The target was a GIY-YIG domain-containing protein from Bacteria candidate phyla.

Target sequence: MWYVYILLCRGNSYYIGITNDLERRFKDHQEGKGGAYTKSHKPIRLVYSEPHPDRSSALKREIQLKKLSRIKKEKLVAEIKITL

Starting nanobody, numbered sequentially rather than by an antibody scheme: QVQLVESGGGLVQPGGSLRLSCAASGFTSSGFSGRAMGWFRQAPGQGLEAVAAISGSGGSTYYADSVKGRFTISRDNSKNTLYLQMNSLRAEDTAVYYCAASLDQSYGSYEVFAYWGQGTLVTVSS

Folding the sequences together gives this model.
């Protein structure tokens, strides 16, 4: 199972990535091991995730999400946000 | 690693009932009981919709307005299993239903669901 995910980073920016292990990948980002962007734009939390059957499907979706405006990304994030 | 496996989907007539189950395994920290769980659905050509969610302890629940009074979420932490009892089913409930689990951490007043099952199809048709 692959996932397309969005992190909220400091400075109110979104980072979009893909992984097959969300918990490990999120810890990598928090520890500065997630790549150059999240090293300089410290991640605050995961705000979105969606499942994909394989890496190819996740990559195609990642490209689509990266093209969205901030307003459209916020709408997507809000659709799965739950207060408990 | 983490596996969420849904079951109980199928074809049912309007007004009927179904019970969905989600068997969870492979959590490396806090276990099943430390995680919020949820049910999401996606109808053909539609976006993902949150249906119901439940806290790790079972003490707090969420329901979408469209399912309140008809659907009941529950969990059995001794069996690592999440349930959705769906009553008074309608054609608009037709969707693939996904089990979802939170990360081993929460921030602020809301849950973010990170792990997902493969889904189970529910078809409500006469």
């Amino acid at each position: 199972m692959w996932y397309v995910y969005i992190l909220l980073c400091r400075g109110n920016s979104y980072y979009i990535g893909i992984t097959n292990d969300l918990e490990r990948r999120f810890k990598d980002h928090q520890e500065g091991k997630g790549g150059a962007y999240t090293k300089s734009h410290k991640p605050i939390r995961l705000v979105y995730s969606e499942p994909h059957p394989d890496r190819s499907s996740a990559l195609k979706r990642e490209i689509q999400l990266k093209k969205l405006s901030r307003i459209k990304k916020e709408k997507l994030v809000a659709e799965i946000k739950i207060t408990l | 690693q983490v596996q969420l496996v849904e079951s109980g989907g199928g074809l049912v007539q309007p007004g009927g009932s179904l019970r969905l189950s989600c068997a969870a395994s492979g959590f490396t920290s806090s276990g099943f009981s430390g995680r919020a769980m949820g049910w999401f659905r996606q109808a053909p050509g539609q976006g993902l919709e949150a249906v119901a969610a439940i806290s790790g302890s079972g003490g707090s629940t969420y329901y979408a307005d469209s399912v309140k009074g008809r659907f009941t979420i529950s969990r059995d932490n001794s069996k690592n299993t999440l349930y959705l009892q769906m009553n008074s089913l309608r054609a608009e409930d037709t969707a693939v239903y996904y089990c979802a689990a939170s990360l081993d951490q929460s921030y602020g007043s809301y849950e973010v669901f990170a792990y997902w099952g493969q889904g189970t199809l529910v078809t409500v048709s006469s």

All structures and effects on binding described here were computed predictions, presumably reasonable but not measured.

The first design was S60→R + Y110→F. In the binder's CDR2, S60 had rested against target L84, while Y110 in CDR3 had hydrogen-bonded to target R45 and leaned on K81. The edits were predicted to spare affinity for the target. R60 added a hydrogen bond to the L84 backbone, and F110 lay against R45 and K81 without one. Either these bonds mattered little or the changes offset each other. The starting sequence remained the working design.

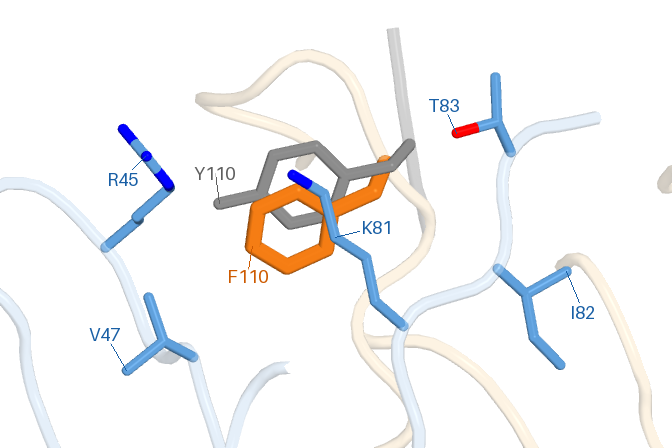
Y110→F beside target R45, V47, K81, I82 and T83, with the old side chain gray, the new one orange and target residues blue. These views use one predicted model apiece and draw its polar contacts as dashes; a bond that most other predictions lack is treated as absent in the text.

Y62→F + A114→Y altered a CDR2 tyrosine that touched target I82 and a CDR3 alanine whose backbone hydrogen-bonded to target S49. According to the prediction, this variant bound no differently from the working design, and it was set aside. F62 kept the I82 contact, Y114 reached target F26 and L46, and binder F113 took over the bond to S49. Binder L103 lost touch with L46, so the new ring may simply have traded one hydrophobic contact for another.

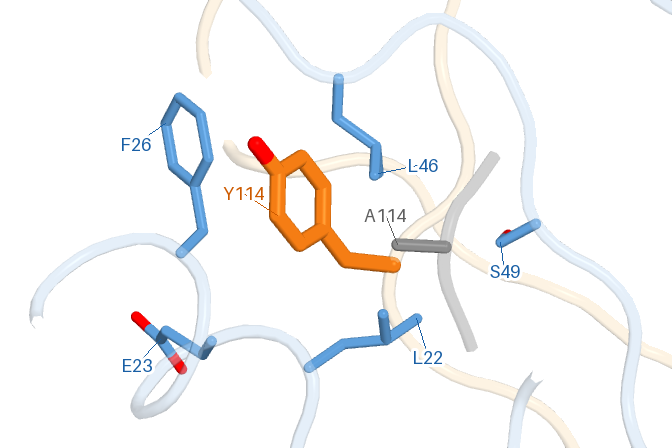
A114→Y among target L22, E23, F26, L46 and S49.

S109→Y enlarged a CDR3 serine that only grazed target T83 and L84. Relative to the working design, the modelled interaction was neither stronger nor weaker, and the serine stayed. The tyrosine merely brushed T83, presumably burying little of its ring.

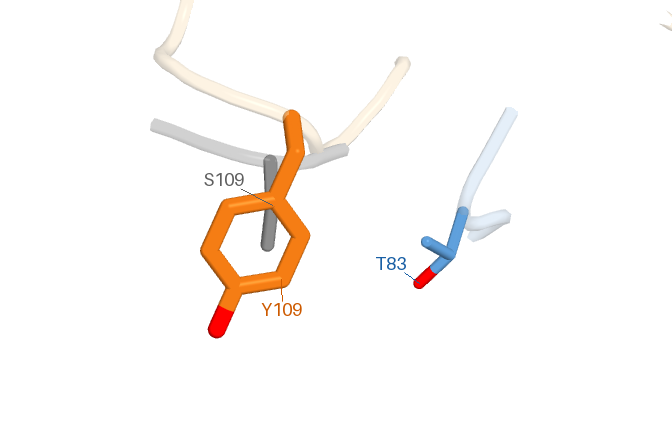
S109→Y beside target T83.

S60→I put a branched hydrophobic side chain where the CDR2 serine met target L84. The predicted outcome for engagement of the target was no change, and the edit was not kept. Isoleucine touched the same leucine, suggesting that extra nonpolar bulk had little to offer here.

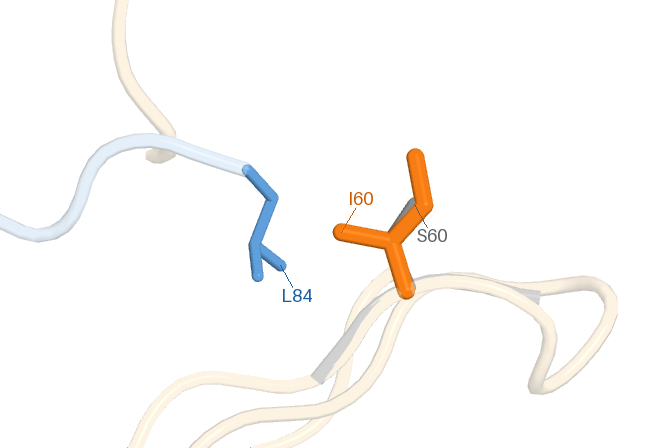
S60→I next to target L84.

L103→P + F113→Y changed two hydrophobic CDR3 residues. L103 had sat against target E23, F26 and L46, and F113 against target I82. Under these edits, computed affinity fell steeply, and both were discarded. The binder could not be placed reliably, leaving no new contacts to interpret. Proline might have distorted the loop, or the tyrosine hydroxyl might have been forced into nonpolar surroundings, but the effects could not be separated.

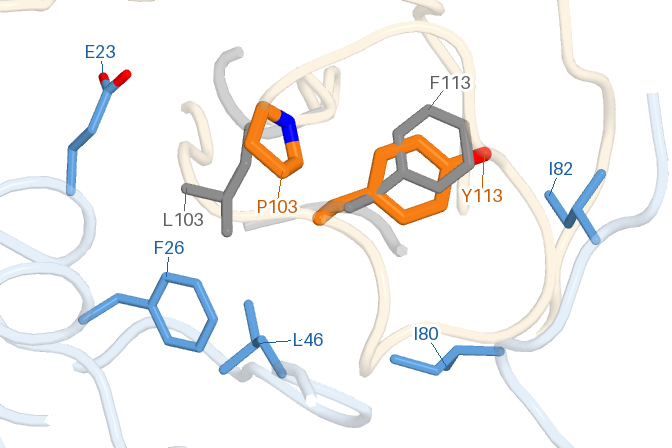
L103→P + F113→Y laid onto the working design's pose, with target E23, F26, L46, I80 and I82.

Y62→V removed the CDR2 ring that lay on target I82. The edit was expected to leave affinity intact, and the working design stood. Valine touched target L84 instead, so this position apparently did not need an aromatic side chain.

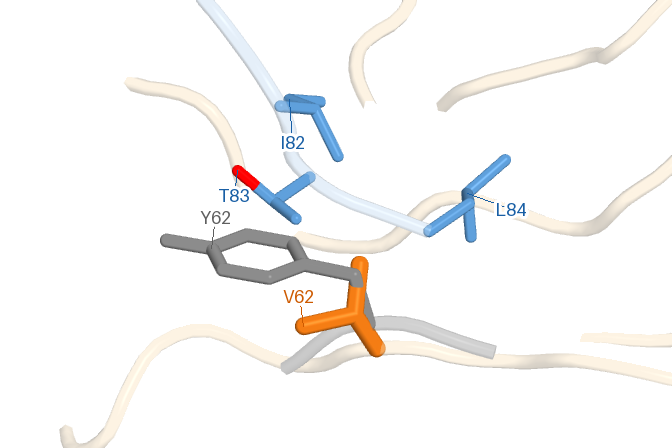
Y62→V near target I82, T83 and L84.

Next came F113→Y + Y115→L, both in CDR3. F113 had contacted target I82, while Y115 had rested on L22 in a target helix and hydrogen-bonded to both the backbone and side chain of E23. The variant was predicted to bind far worse than the working design and was dropped. No dependable pose emerged. Leucine could not have supplied the tyrosine's side-chain hydrogen bonds, but F113→Y had now appeared in two large losses and was also suspect, although neither design isolated it.

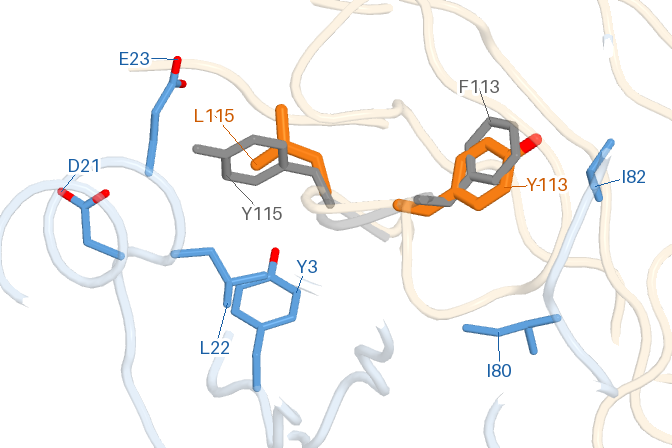
F113→Y + Y115→L laid onto the working design's pose, with target Y3, D21, L22, E23, I80 and I82.

Q105→Y replaced a CDR3 glutamine that lay against target F26. The computed interaction was about as strong as before, so glutamine was retained. The tyrosine found no lasting partner on the target. Placing two aromatic residues near each other evidently did not ensure stacking, and the original contact seemed dispensable.

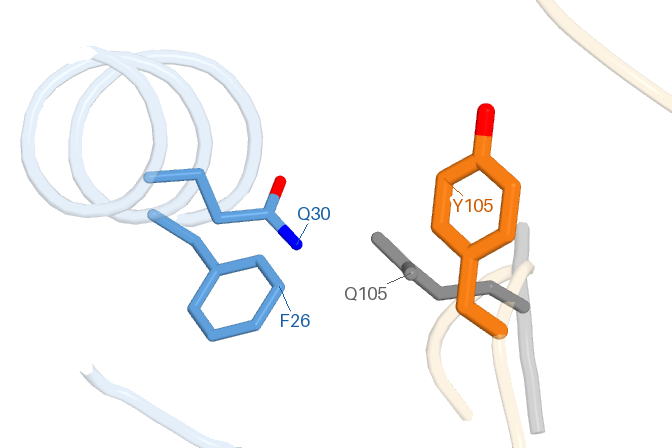
Q105→Y with target F26 and Q30.

S109→N placed an amide at the CDR3 position that skimmed target T83 and L84. The modelled outcome was no change in engagement, and the edit was left behind. Like tyrosine, asparagine scarcely reached T83, as would be expected at the rim of an interface.

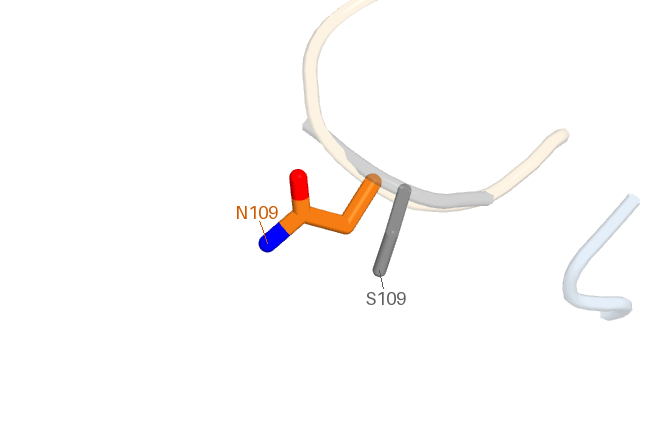
S109→N, with no target residue close enough to be drawn.

I54→P + L103→S combined an edit in CDR2, where I54 had only brushed target L84, with one at the CDR3 leucine covering target E23, F26 and L46. Predicted affinity moved downward, and neither edit was kept. P54 still grazed L84, but S103 held no steady contact. Binder E111 lost its backbone bond to target I82, and the bond to target S49 shifted from binder A114 to F113. A small polar serine probably covered the hydrophobic patch poorly, though the proline may also have disturbed the fold.

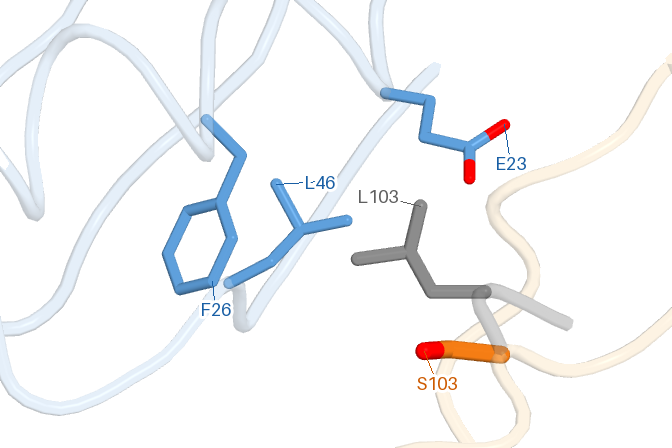
L103→S with target E23, F26 and L46.

A36→W + S109→Y put large rings at two marginal positions: A36 in CDR1 had just reached target L84, and S109 had skirted T83 and L84. The pair compromised predicted affinity and was rejected. W36 pressed on L84 and Y109 formed a backbone hydrogen bond with it, but binder A53 lost L84 and binder F40 lost target I82. Since S109→Y alone had been neutral, the tryptophan was the likelier cause, perhaps by displacing the target's C-terminal tail.

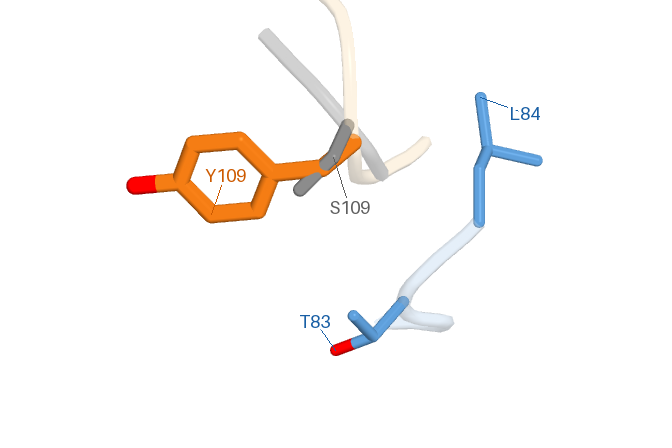
S109→Y with target T83 and L84, the old binder laid onto the new pose.

A114→D introduced a charge at the CDR3 alanine whose backbone bonded to target S49. According to the prediction, this variant bound far worse than the working design, so alanine stayed. The complex was too uncertain to read. With target L22 and L46 nearby, the carboxylate probably faced a nonpolar site where it would shed water without gaining a partner, whereas the larger but uncharged tyrosine had been tolerated.

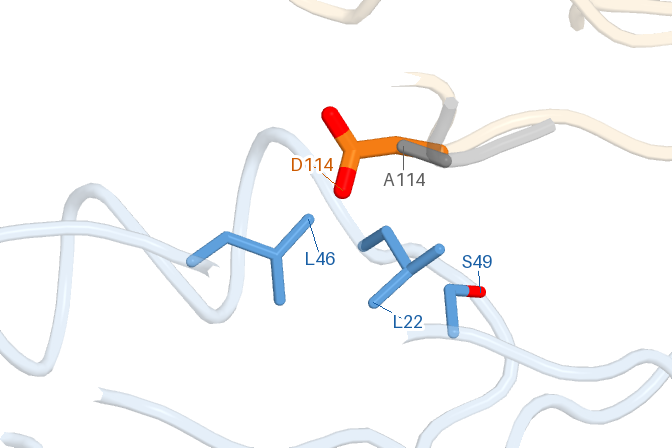
A114→D laid onto the working design's pose, with target L22, L46 and S49.

L103→W + Y107→D edited CDR3 at the leucine on target E23, F26 and L46 and at a tyrosine lying against target R45. Relative to the working design, the pair made the predicted interaction stronger, and both edits were carried forward. W103 kept the leucine's partners and extended to target L22, while D107 formed a salt bridge with R45. Elsewhere, the backbone of binder S109 gained a hydrogen bond to target T83, and binder F40 parted from I82. Broader hydrophobic coverage and charge pairing were both plausible contributors, and this design could not apportion the credit.

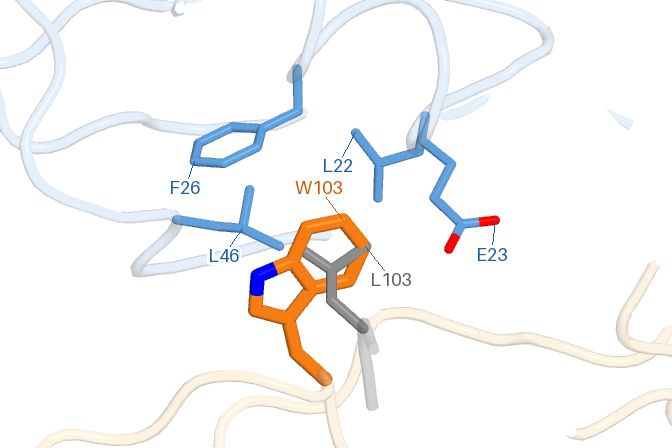
L103→W with target L22, E23, F26 and L46.

E111→H changed a CDR3 glutamate that paired backbone to backbone with target I82 and rested on L84. The computed outcome for engagement was a loss, and the edit was not adopted. Histidine preserved both contacts, but binder D107 lost its salt bridge to target R45. Binder S109 also moved its bond from target T83 to L84, and binder F40 regained I82. The cost may therefore have been indirect, arising from a shift in the loop.

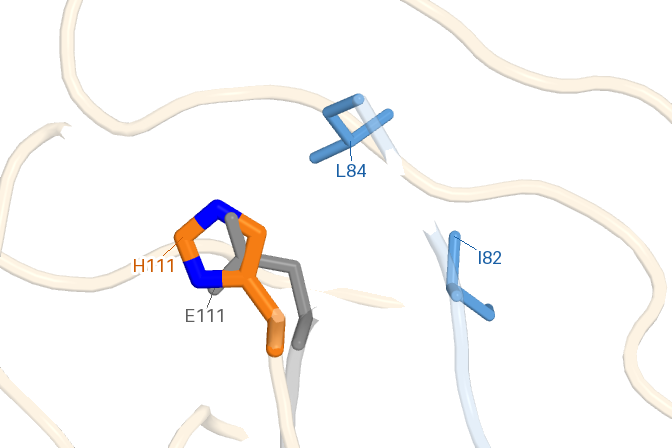
E111→H beside target I82 and L84.

S29→K added a positive charge in CDR1, at a serine with no persistent target contact. Under this edit, modelled affinity moved upward, and K29 joined the working design. The lysine made no persistent contact either, so the contacts did not explain the gain.

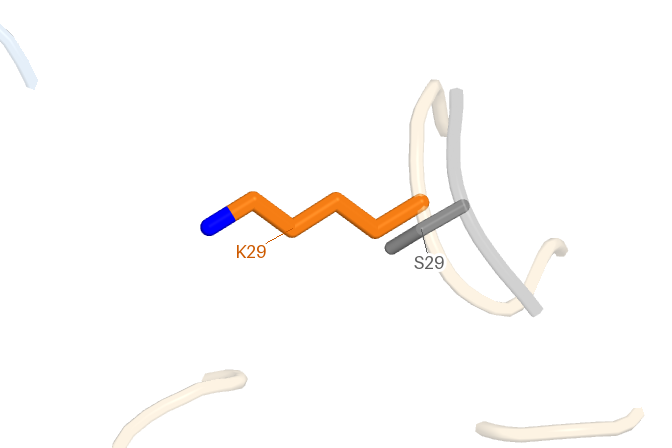
S29→K, with no target residue near enough to be drawn.

Y62→S + A114→L shrank the CDR2 residue on target I82 and enlarged the CDR3 alanine, which by now only lightly touched target L22, L46 and S49. The edits were predicted to compromise affinity and were dropped. L114 fitted against target L46 and Y48 and bonded through its backbone to S49, but S62 hardly reached the tail. Binder D107 also stopped packing against target R45, as did binder V112 against V47. Serine may have offered I82 too little surface, or leucine may have crowded CDR3.

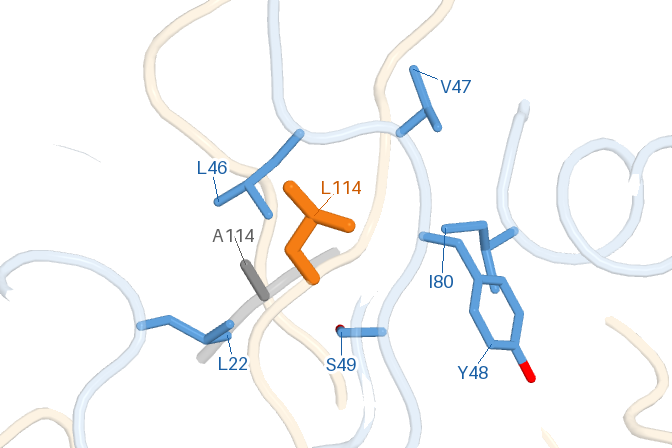
A114→L among target L22, L46, V47, Y48, S49 and I80.

W103→L + E111→Y restored leucine where tryptophan had spanned target L22, E23, F26 and L46, and replaced the glutamate alongside target I82 and L84. In the prediction, this variant bound worse than the working design, which was retained. Y111 maintained the glutamate's contacts, whereas L103 managed only a glancing touch on L46. That pattern pointed to lost coverage of the hydrophobic patch.

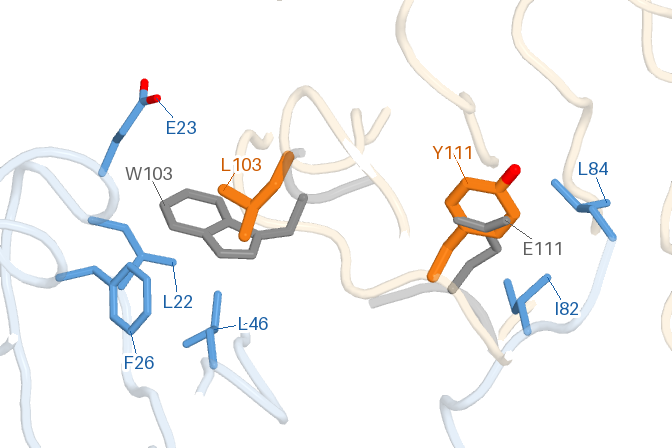
W103→L + E111→Y with target L22, E23, F26, L46, I82 and L84.

A53→W greatly enlarged a CDR2 alanine tucked against target I82 and L84. It made the modelled interaction weaker and was not kept. W53 touched I82, T83 and L84, and binder Q105 gained contacts with target R45 and L46. However, binder S60 and E111 lost L84, and binder Y62 lost I82. The indole probably wedged the tail away from its other partners, at a cost the new contacts did not repay.

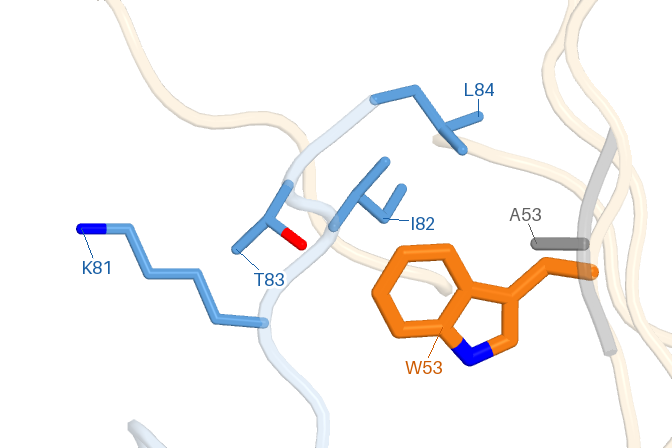
A53→W with target K81, I82, T83 and L84.

E111→Y was then made alone, at the glutamate that bonded to the backbone of target I82 and lay against L84. The predicted outcome for engagement was an improvement, and the edit entered the working design. The contacts were unchanged, but a tyrosine ring may have suited the nonpolar L84 better than glutamate or the smaller, more polar histidine. Because the same edit had lost ground when joined to W103→L, the comparison also showed that the predictions preferred tryptophan to leucine at binder position 103.

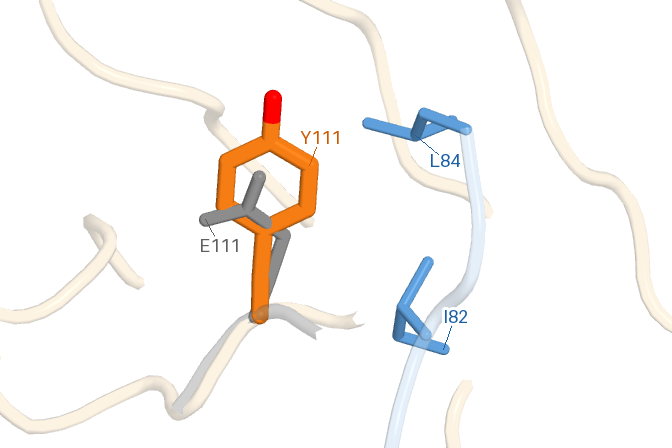
E111→Y beside target I82 and L84.

The best design overall thus carried S29→K + L103→W + Y107→D + E111→Y. It was predicted to bind far better than the starting nanobody, with a confidently modelled interface.

Final sequence: QVQLVESGGGLVQPGGSLRLSCAASGFTKSGFSGRAMGWFRQAPGQGLEAVAAISGSGGSTYYADSVKGRFTISRDNSKNTLYLQMNSLRAEDTAVYYCAASWDQSDGSYYVFAYWGQGTLVTVSS

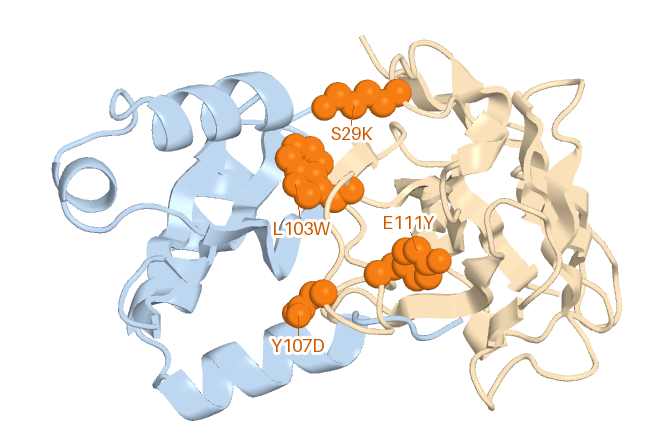
The whole final complex, with the target pale blue, the binder pale orange and the side chains that differ from the start as orange spheres.

Taken together, the predictions favored a binder whose CDR3 covered the target's hydrophobic patch at L22, F26 and L46 while holding its tail at I82 and L84. On the binder, that meant tryptophan at 103 for the patch and tyrosine at 111 for the tail, with its backbone paired to target I82. Aspartate at 107 complemented target R45, although its benefit was never isolated, and lysine at 29 helped for no visible reason. Around these, the favored design retained binder V112 on target L46 and V47, F113 on target I82, Y115 hydrogen-bonded to target E23, and framework W116 against target Y3 and S49 to P51.

Binder positions 60, 105 and 109 accepted single edits without reward, and 62 tolerated phenylalanine or valine. The predictions disfavored aspartate at 114, histidine at 111, and tryptophan beside the tail at 53 and probably 36. On the weaker evidence of paired edits, they also argued against serine or proline at 103 and against the replacements tried for F113 and Y115. Added bulk was favored only where it left most of the surrounding contacts in place.